Student: The target is a host attachment protein from Rhodanobacteraceae: MTSTWILVADAARARVFESERRGGPWTVVSCLANPDGRAPGRDATTERAPRTMESVGSARHAIEPHTTLRDKSSERFARMLRDELDRGCTERRCEQLVLVAPPRFLGTLHGVLDKALRERISGELQNDFTALEELDVRERVMRELPV

The starting design is a minibinder of 94 residues: MTIKEIYEKLMEKVGDELSEGEKKRLKFFFKNLENRIDKLDPNDEEAIEDVIDSLEYFIKIAEAFLKSEEVQEAFEEAFEDLVKLFEEKLEENQ

Structure prediction before any mutation:
């Protein structure tokens, strides 16, 4: 049997689920909230202007080495999640890791995860499922990943 | 050109320069994007925003994996192909 942790997160909140076998029940291991995070909005970050296909296509001509920290609150929260996941690995309960988060927060997570955790990643979904009930989250994830 | 063809073309060009973890991350990205685009409803603004977010995420993946000018050019070509495919998908559903 392979113990899998499923992180379901966004920049404001996260749940960590544990599955001890594929197709088996999930249990909640941790619930975390961003201590700096009032709900994402005008006060925490500037809300992005509505985007169009034209703006995405025309705004990027070259991909360059470029690292910017635009939201220290989100980075700090991602480090909290990393530390929680590291504990799971130390306790041998996180043999595989699945990440479920919206694209922007996934990028932040990858920036802070260490090598040991990155090697355990067995699946990713680019979704914000933080508002879904546990059974709905499990159904949505199992539809796309072998968990 | 399909999502799978874009992925295969990119991997042919850069696969030998990427680690197993980097290749796995690209595979997850392209599989997720394919599912979203294949089922895209152009009247669903949230779904369109999700695809746009995915394309922006691709840029961040490319920046993190940038190892050479050759790799940069391959990722830029893949990005242009993805944008074109997404535009064609939107036009097909109108």
């Amino acid at each position: 049997m392979t113990s899998t942790w499923i992180l379901v997160a966004d920049a404001a909140r996260a749940r960590v689920f544990e599955s001890e076998r594929r197709g088996g029940p999930w249990t909640v291991v941790s619930c975390l909230a961003n201590p700096d995070g009032r709900a994402p909005g005008r006060d925490a970050t500037t809300e992005r202007a509505p985007r169009t296909m034209e703006s995405v296509g025309s705004a990027r001509h070259a991909i360059e080495p470029h690292t910017t920290l635009r939201d220290k609150s989100s980075e700090r929260f991602a480090r909290m999640l990393r530390d929680e996941l590291d504990r799971g690995c130390t306790e041998r309960r996180c043999e595989q890791l699945v990440l479920v988060a919206p694209p922007r927060f996934l990028g932040t997570l990858h920036g802070v995860l260490d090598k040991a955790l990155r090697e355990r990643i067995s699946g990713e979904l680019q979704n914000d499922f933080t508002a879904l009930e546990e059974l709905d989250v499990r159904e949505r994830v199992m539809r796309e990943l072998p968990v | 050109m399909t999502i799978k063809e874009i992925y295969e073309k990119l991997m042919e060009k850069v696969g030998d320069e990427l680690s197993e973890g980097e290749k796995k991350r690209l595979k997850f990205f392209f599989k997720n994007l394919e599912n979203r685009i294949d089922k895209l409803d152009p009247n669903d603004e949230e779904a369109i925003e999700d695809v746009i977010d995915s394309l922006e995420y691709f840029i961040k993946i490319a920046e993190a994996f940038l190892k050479s000018e050759e790799v940069q050019e391959a990722f830029e070509e893949a990005f242009e192909d993805l944008v074109k495919l997404f535009e064609e998908k939107l036009e097909e559903n109108q």

How does it sit on the target?

Tutor: Every structure and binding outcome here is a computed prediction, and none comes from an assay. The binder's helix 2 lays F28, F29 and N32 along target residues S122 to Q126, mostly a strand. On helix 3, Y57 rests against the target helix carrying P103, L106 and G107, while E49, D53 and E56 form salt bridges with target arginines. Helix 4 reaches the target's M53 and I63.

Student: Binder Y57 lies against the target's Q126 as well as that helix. What does Y57→H do?

Tutor: It is predicted to bind much more weakly, so the start remains the working design. The variant has no reliable placement on the target. One inference is that a smaller, more polar ring is a poor partner for the nonpolar surface at target P103 and L106.

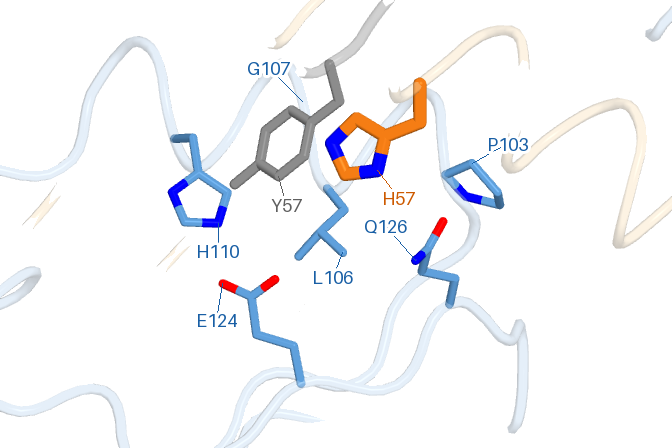
Y57→H, with the old side chain in gray, the new one in orange, and target residues including P103, L106 and Q126 in blue. The close-ups each come from a single predicted structure, whose polar contacts are dashed; a bond that most other predictions lack is treated as absent in the text.

Student: The binder's A62 touches target I63. How does A62→Q fare?

Tutor: Predicted binding is essentially unchanged, and alanine stays. The glutamine hydrogen bonds to target R60, but the binder shifts, parting its D53 from target R48 and its I59 from target I63. The gain and losses may cancel.

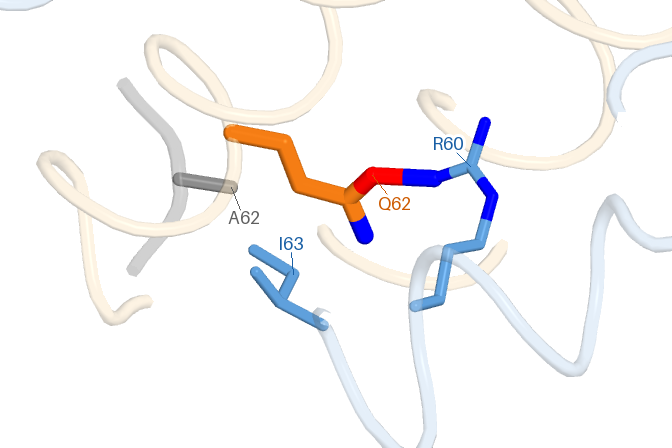
A62→Q beside target R60 and I63.

Student: The next round pairs F28→R with E87→F. F28 covers target S122, G123 and E124, and E87 meets target M53. What happens?

Tutor: The calculation disfavors the pair, and it is dropped. No dependable bound arrangement emerges. Trading a flat ring on the strand for a flexible, charged side chain could be costly, but the two mutations cannot be judged separately.

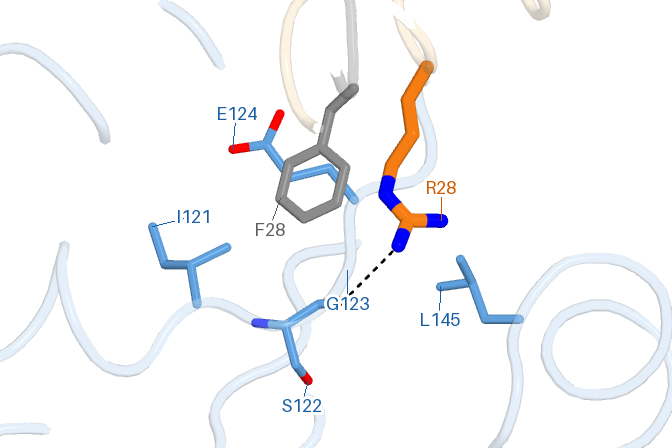
F28→R near target I121 through E124 and L145.

Student: What about R25→I, where the helix 2 arginine leans on target H110?

Tutor: This variant is predicted to bind more tightly and becomes the working design. I25 keeps the contact with H110 and adds target R118 and I121. Nearby, binder F28 also reaches I121, and binder S19 and the backbone of G21 hydrogen bond to target E119. A compact hydrophobic side chain probably lets this end of the helix settle closer.

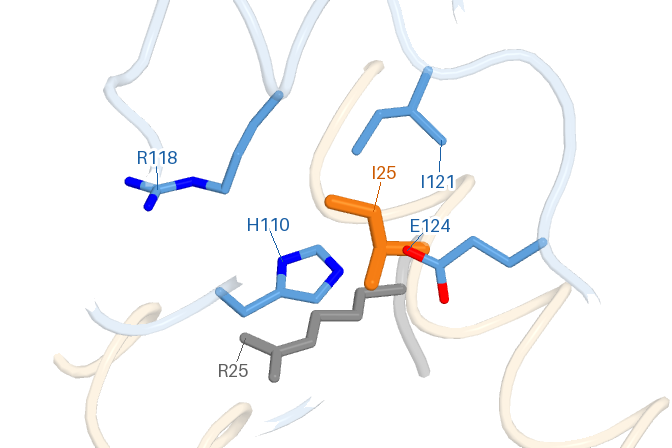
R25→I among target H110, R118, I121 and E124.

Student: With I25 in place, binder F28 spans target I121 through E124. What comes of F28→L?

Tutor: Weaker binding is predicted, so phenylalanine is retained. Leucine touches G123 and E124 but misses I121 and S122. It is still hydrophobic, which suggests that the breadth of the ring matters here.

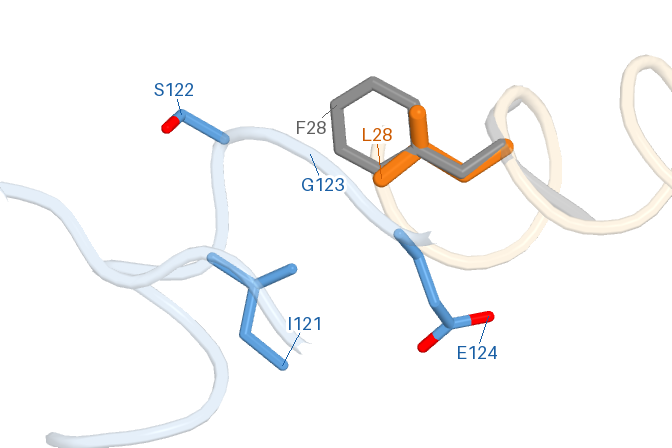
F28→L against target I121, S122, G123 and E124.

Student: Then come Y57→N and A64→E together. Y57 now contacts target L106, G107 and Q126 and hydrogen bonds to H110 and E124, while A64 only grazes target H110 and R118. How do they do?

Tutor: They are disfavored by the calculation, and neither is kept. N57 touches only target G107, and E64 meets target G111. A short polar residue at 57 leaves L106 without its partner, a plausible cost, though the glutamate may contribute too.

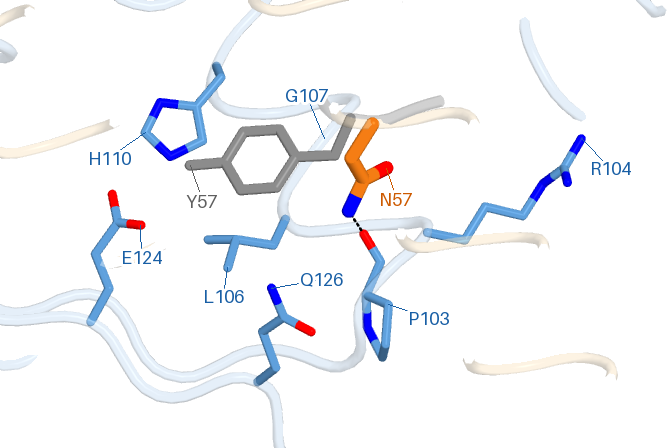
Y57→N with target residues including L106, G107, H110 and Q126.

Student: Binder S54 hydrogen bonds to target Q126. What is the result of S54→L?

Tutor: The mutant is expected to bind more weakly, so serine stays. Leucine rests on target P103 and Q126, but its side chain cannot hydrogen bond. Binder N32 switches from the backbone of Q126 to its side chain, and binder F28 and D53 lose packing against target I121 and R104, respectively. The added bulk seems to disturb a close polar fit.

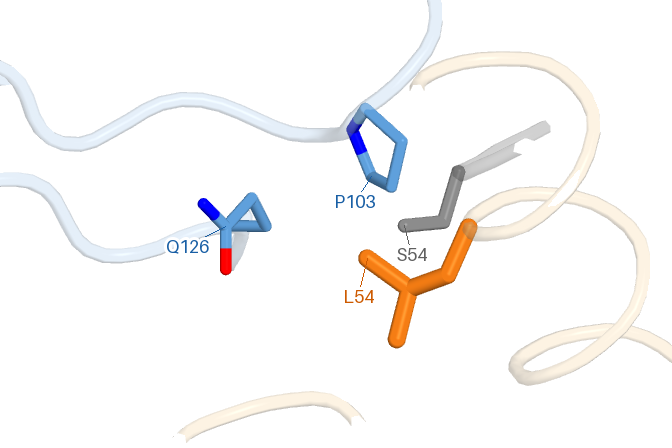
S54→L next to target P103 and Q126.

Student: Another round combines R36→F and Y57→L. R36 hydrogen bonds to the backbone of target Q126, and Y57 still has its packing and its bonds to target H110 and E124. What is the verdict?

Tutor: The calculation favors the combination, and both mutations join I25 in the working design. F36 lies against target Q126, and L57 against L106 and Q126. The old hydrogen bonds are evidently dispensable in this pairing. Leucine may suit the nonpolar patch better than histidine or asparagine, but neither mutation is tested alone, so neither can take the credit.

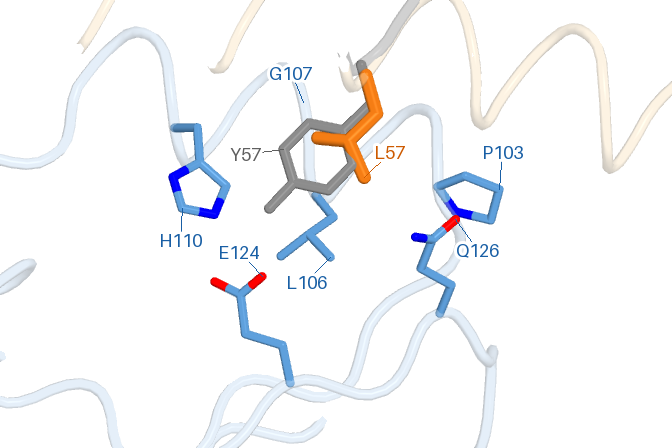
Y57→L with target residues including P103, L106, H110 and Q126.

Student: Binder E91, on helix 4, has no consistent contact with the target. Does E91→K matter?

Tutor: It is predicted to weaken binding and is set aside. Lysine finds no lasting partner either, and binder E76 gains a contact with target I63, so the contacts do not explain the result. Added positive charge might be unwelcome near an arginine-rich target.

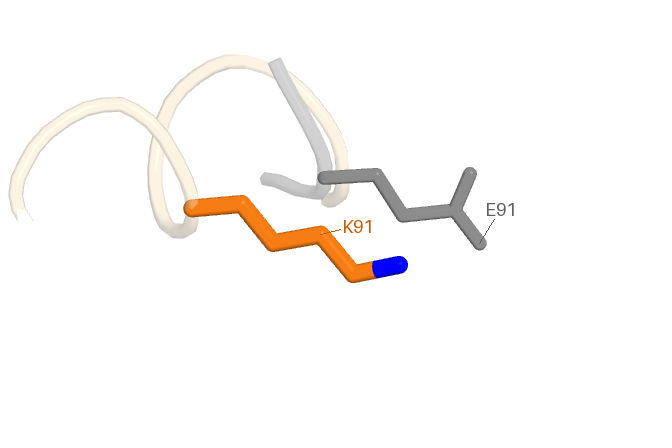
E91→K, with no target residue close enough to be drawn.

Student: How about G21→R with N32→Y? The G21 backbone bonds to target E119. N32 bonds to the backbone of target E124 and Q126 and nestles against L125 and Q126.

Tutor: That pair is strongly disfavored by the calculation and is discarded. Its position on the target is too uncertain to read contacts from. Both mutations put large side chains where small residues make close hydrogen bonds, so either could crowd the interface.

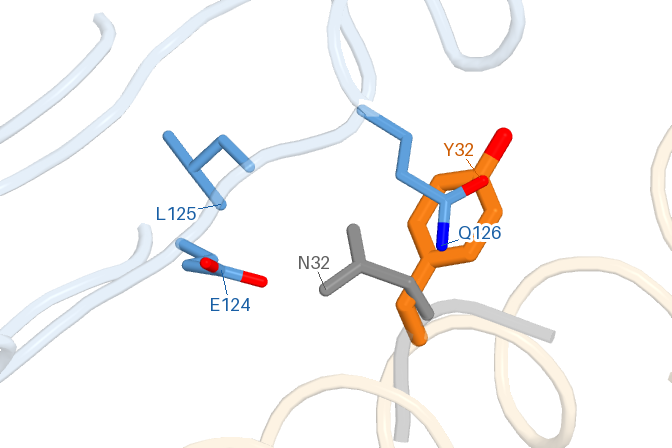
N32→Y, with the variant laid onto the earlier design's pose, beside target E124, L125 and Q126.

Student: In the working design, F28 lies over target S122, G123, E124 and L145. What follows from F28→I?

Tutor: Predicted binding becomes much weaker, and F28 remains. Isoleucine reaches only G123 and E124, and binder N32 loses its hold on target Q126. As with leucine, a smaller aliphatic side chain apparently cannot cover the strand as the ring does.

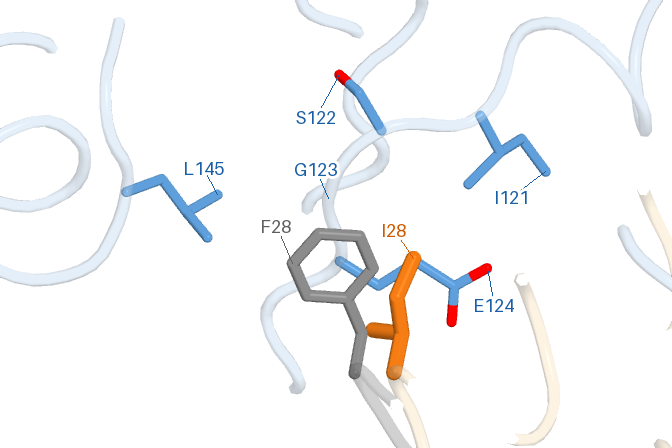
F28→I alongside target I121 through E124 and L145.

Student: Next is N32→I with E80→P. N32 has its bonds to the strand backbone, and E80 forms a salt bridge with target R60. How does that turn out?

Tutor: The variant is predicted to bind far more weakly and is not carried forward. It yields no trustworthy model of the complex. Isoleucine lacks the amide for those bonds, while proline removes a charge and may distort helix 4. Either could be responsible.

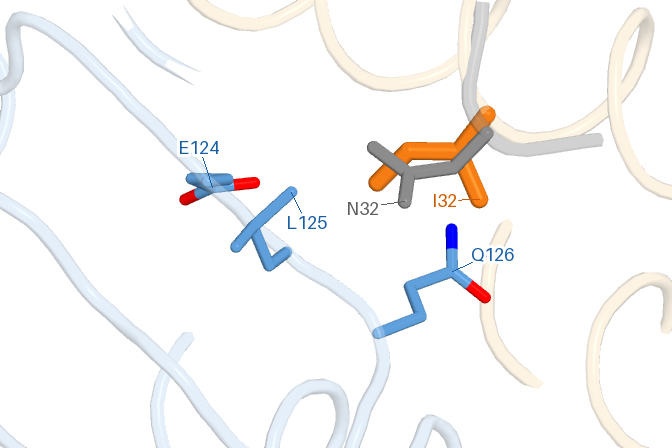
N32→I, with the variant overlaid on the earlier design's pose, near target E124, L125 and Q126.

Student: And N32→K by itself, replacing the same contacts with target E124, L125 and Q126?

Tutor: The calculation disfavors it heavily, so asparagine stays. Lysine only brushes Q126, and binder F36 and S54 both lose their contacts with that residue. New contacts elsewhere, including a salt bridge from binder E22 to target R118, do not compensate. This round isolates position 32 and suggests that a short amide, able to donate and accept hydrogen bonds, is what suits the strand's backbone.

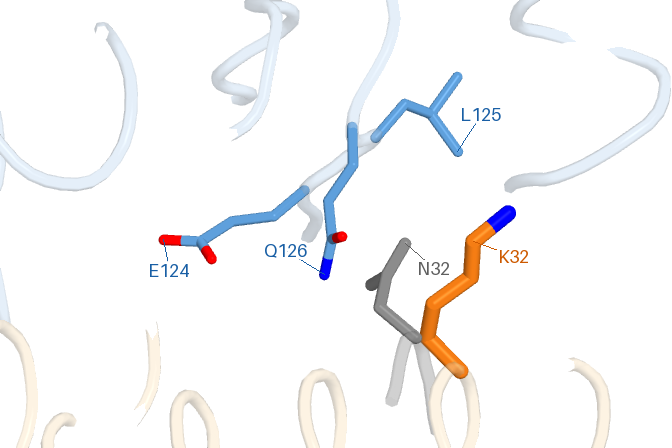
N32→K facing target E124, L125 and Q126.

Student: Binder E49 makes only glancing contact with target R51 at this stage. What does E49→M give?

Tutor: Much weaker binding is predicted, and glutamate is kept. The variant cannot be placed with any certainty, and so light a contact hardly explains so large an effect. Its negative charge may help attract the arginine-bearing loop even without a steady salt bridge.

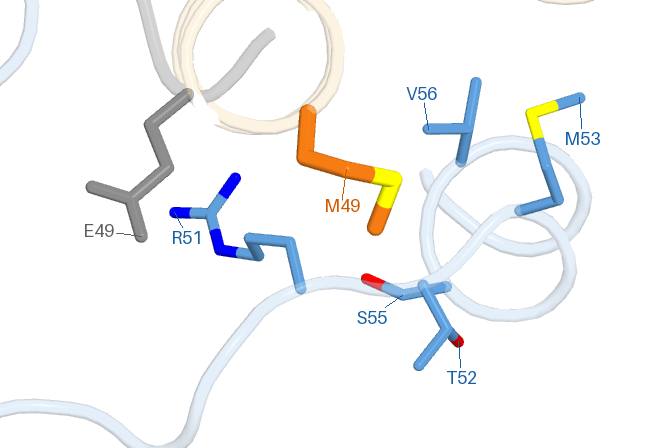
E49→M, with the variant set onto the earlier design's pose, near target R51, T52 and M53.

Student: Binder A64 is still just within reach of target H110 and R118. What happens with A64→I?

Tutor: It is favored by the calculation and enters the working design. I64 packs against H110, and binder F28 regains target I121. The larger hydrophobic side chain probably fills space that alanine leaves open.

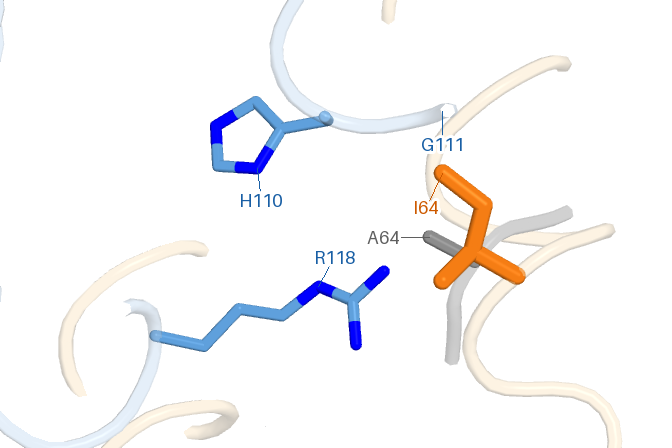
A64→I beside target H110, G111 and R118.

Student: Binder K31, on helix 2, has no regular partner on the target. What about K31→R?

Tutor: The calculation shows no clear preference, so lysine stays. Arginine skims target E144 and L145, and binder I59 picks up target I63. Exchanging one positive side chain for another at the rim presumably changes too little to count.

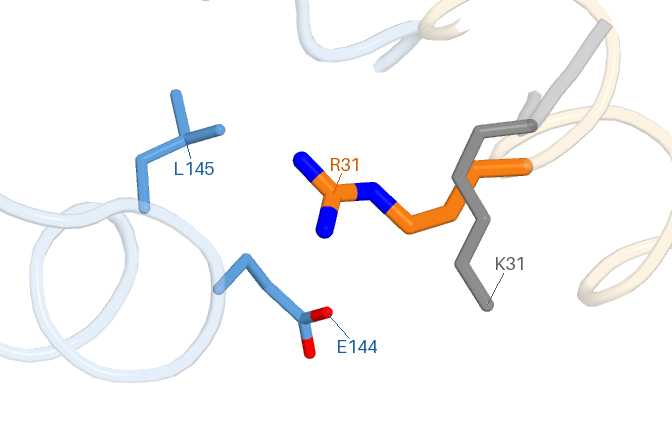
K31→R near target E144 and L145.

Student: Which design comes out best overall?

Tutor: The one carrying R25→I, R36→F, Y57→L and A64→I. It is predicted to bind much more tightly than the start, and its interface is modelled with confidence.

Its sequence is: MTIKEIYEKLMEKVGDELSEGEKKILKFFFKNLENFIDKLDPNDEEAIEDVIDSLELFIKIAEIFLKSEEVQEAFEEAFEDLVKLFEEKLEENQ

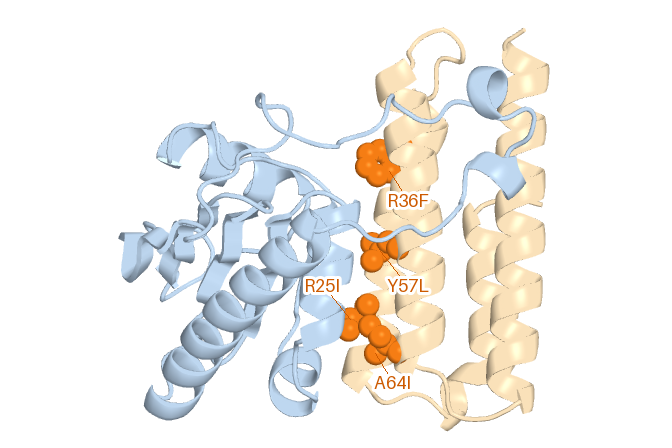
The whole final complex, with the target in pale blue, the binder in pale orange, and side chains that differ from the start as orange spheres.

Student: So what does this target want from a binder?

Tutor: Along the target's strand, the predictions favor a broad aromatic ring at binder position 28, asparagine at 32 to bond with the backbone, and a small hydroxyl at 54 for target Q126. Around target H110 they favor isoleucine at binder positions 25 and 64, each supported by a single mutation. Binder F36 and L57 add hydrophobic packing around target Q126 and L106, and are supported as a pair.

The favored design also keeps acidic E49, D53, E56 and E80 facing the target's R51, R104 and R60, although only E49 is tested alone. The predictions argue against replacing the ring at 28 with an aliphatic side chain, giving up the amide at 32, putting leucine at 54 or a smaller polar residue at 57, and removing the negative charge at 49 or reversing it at 91.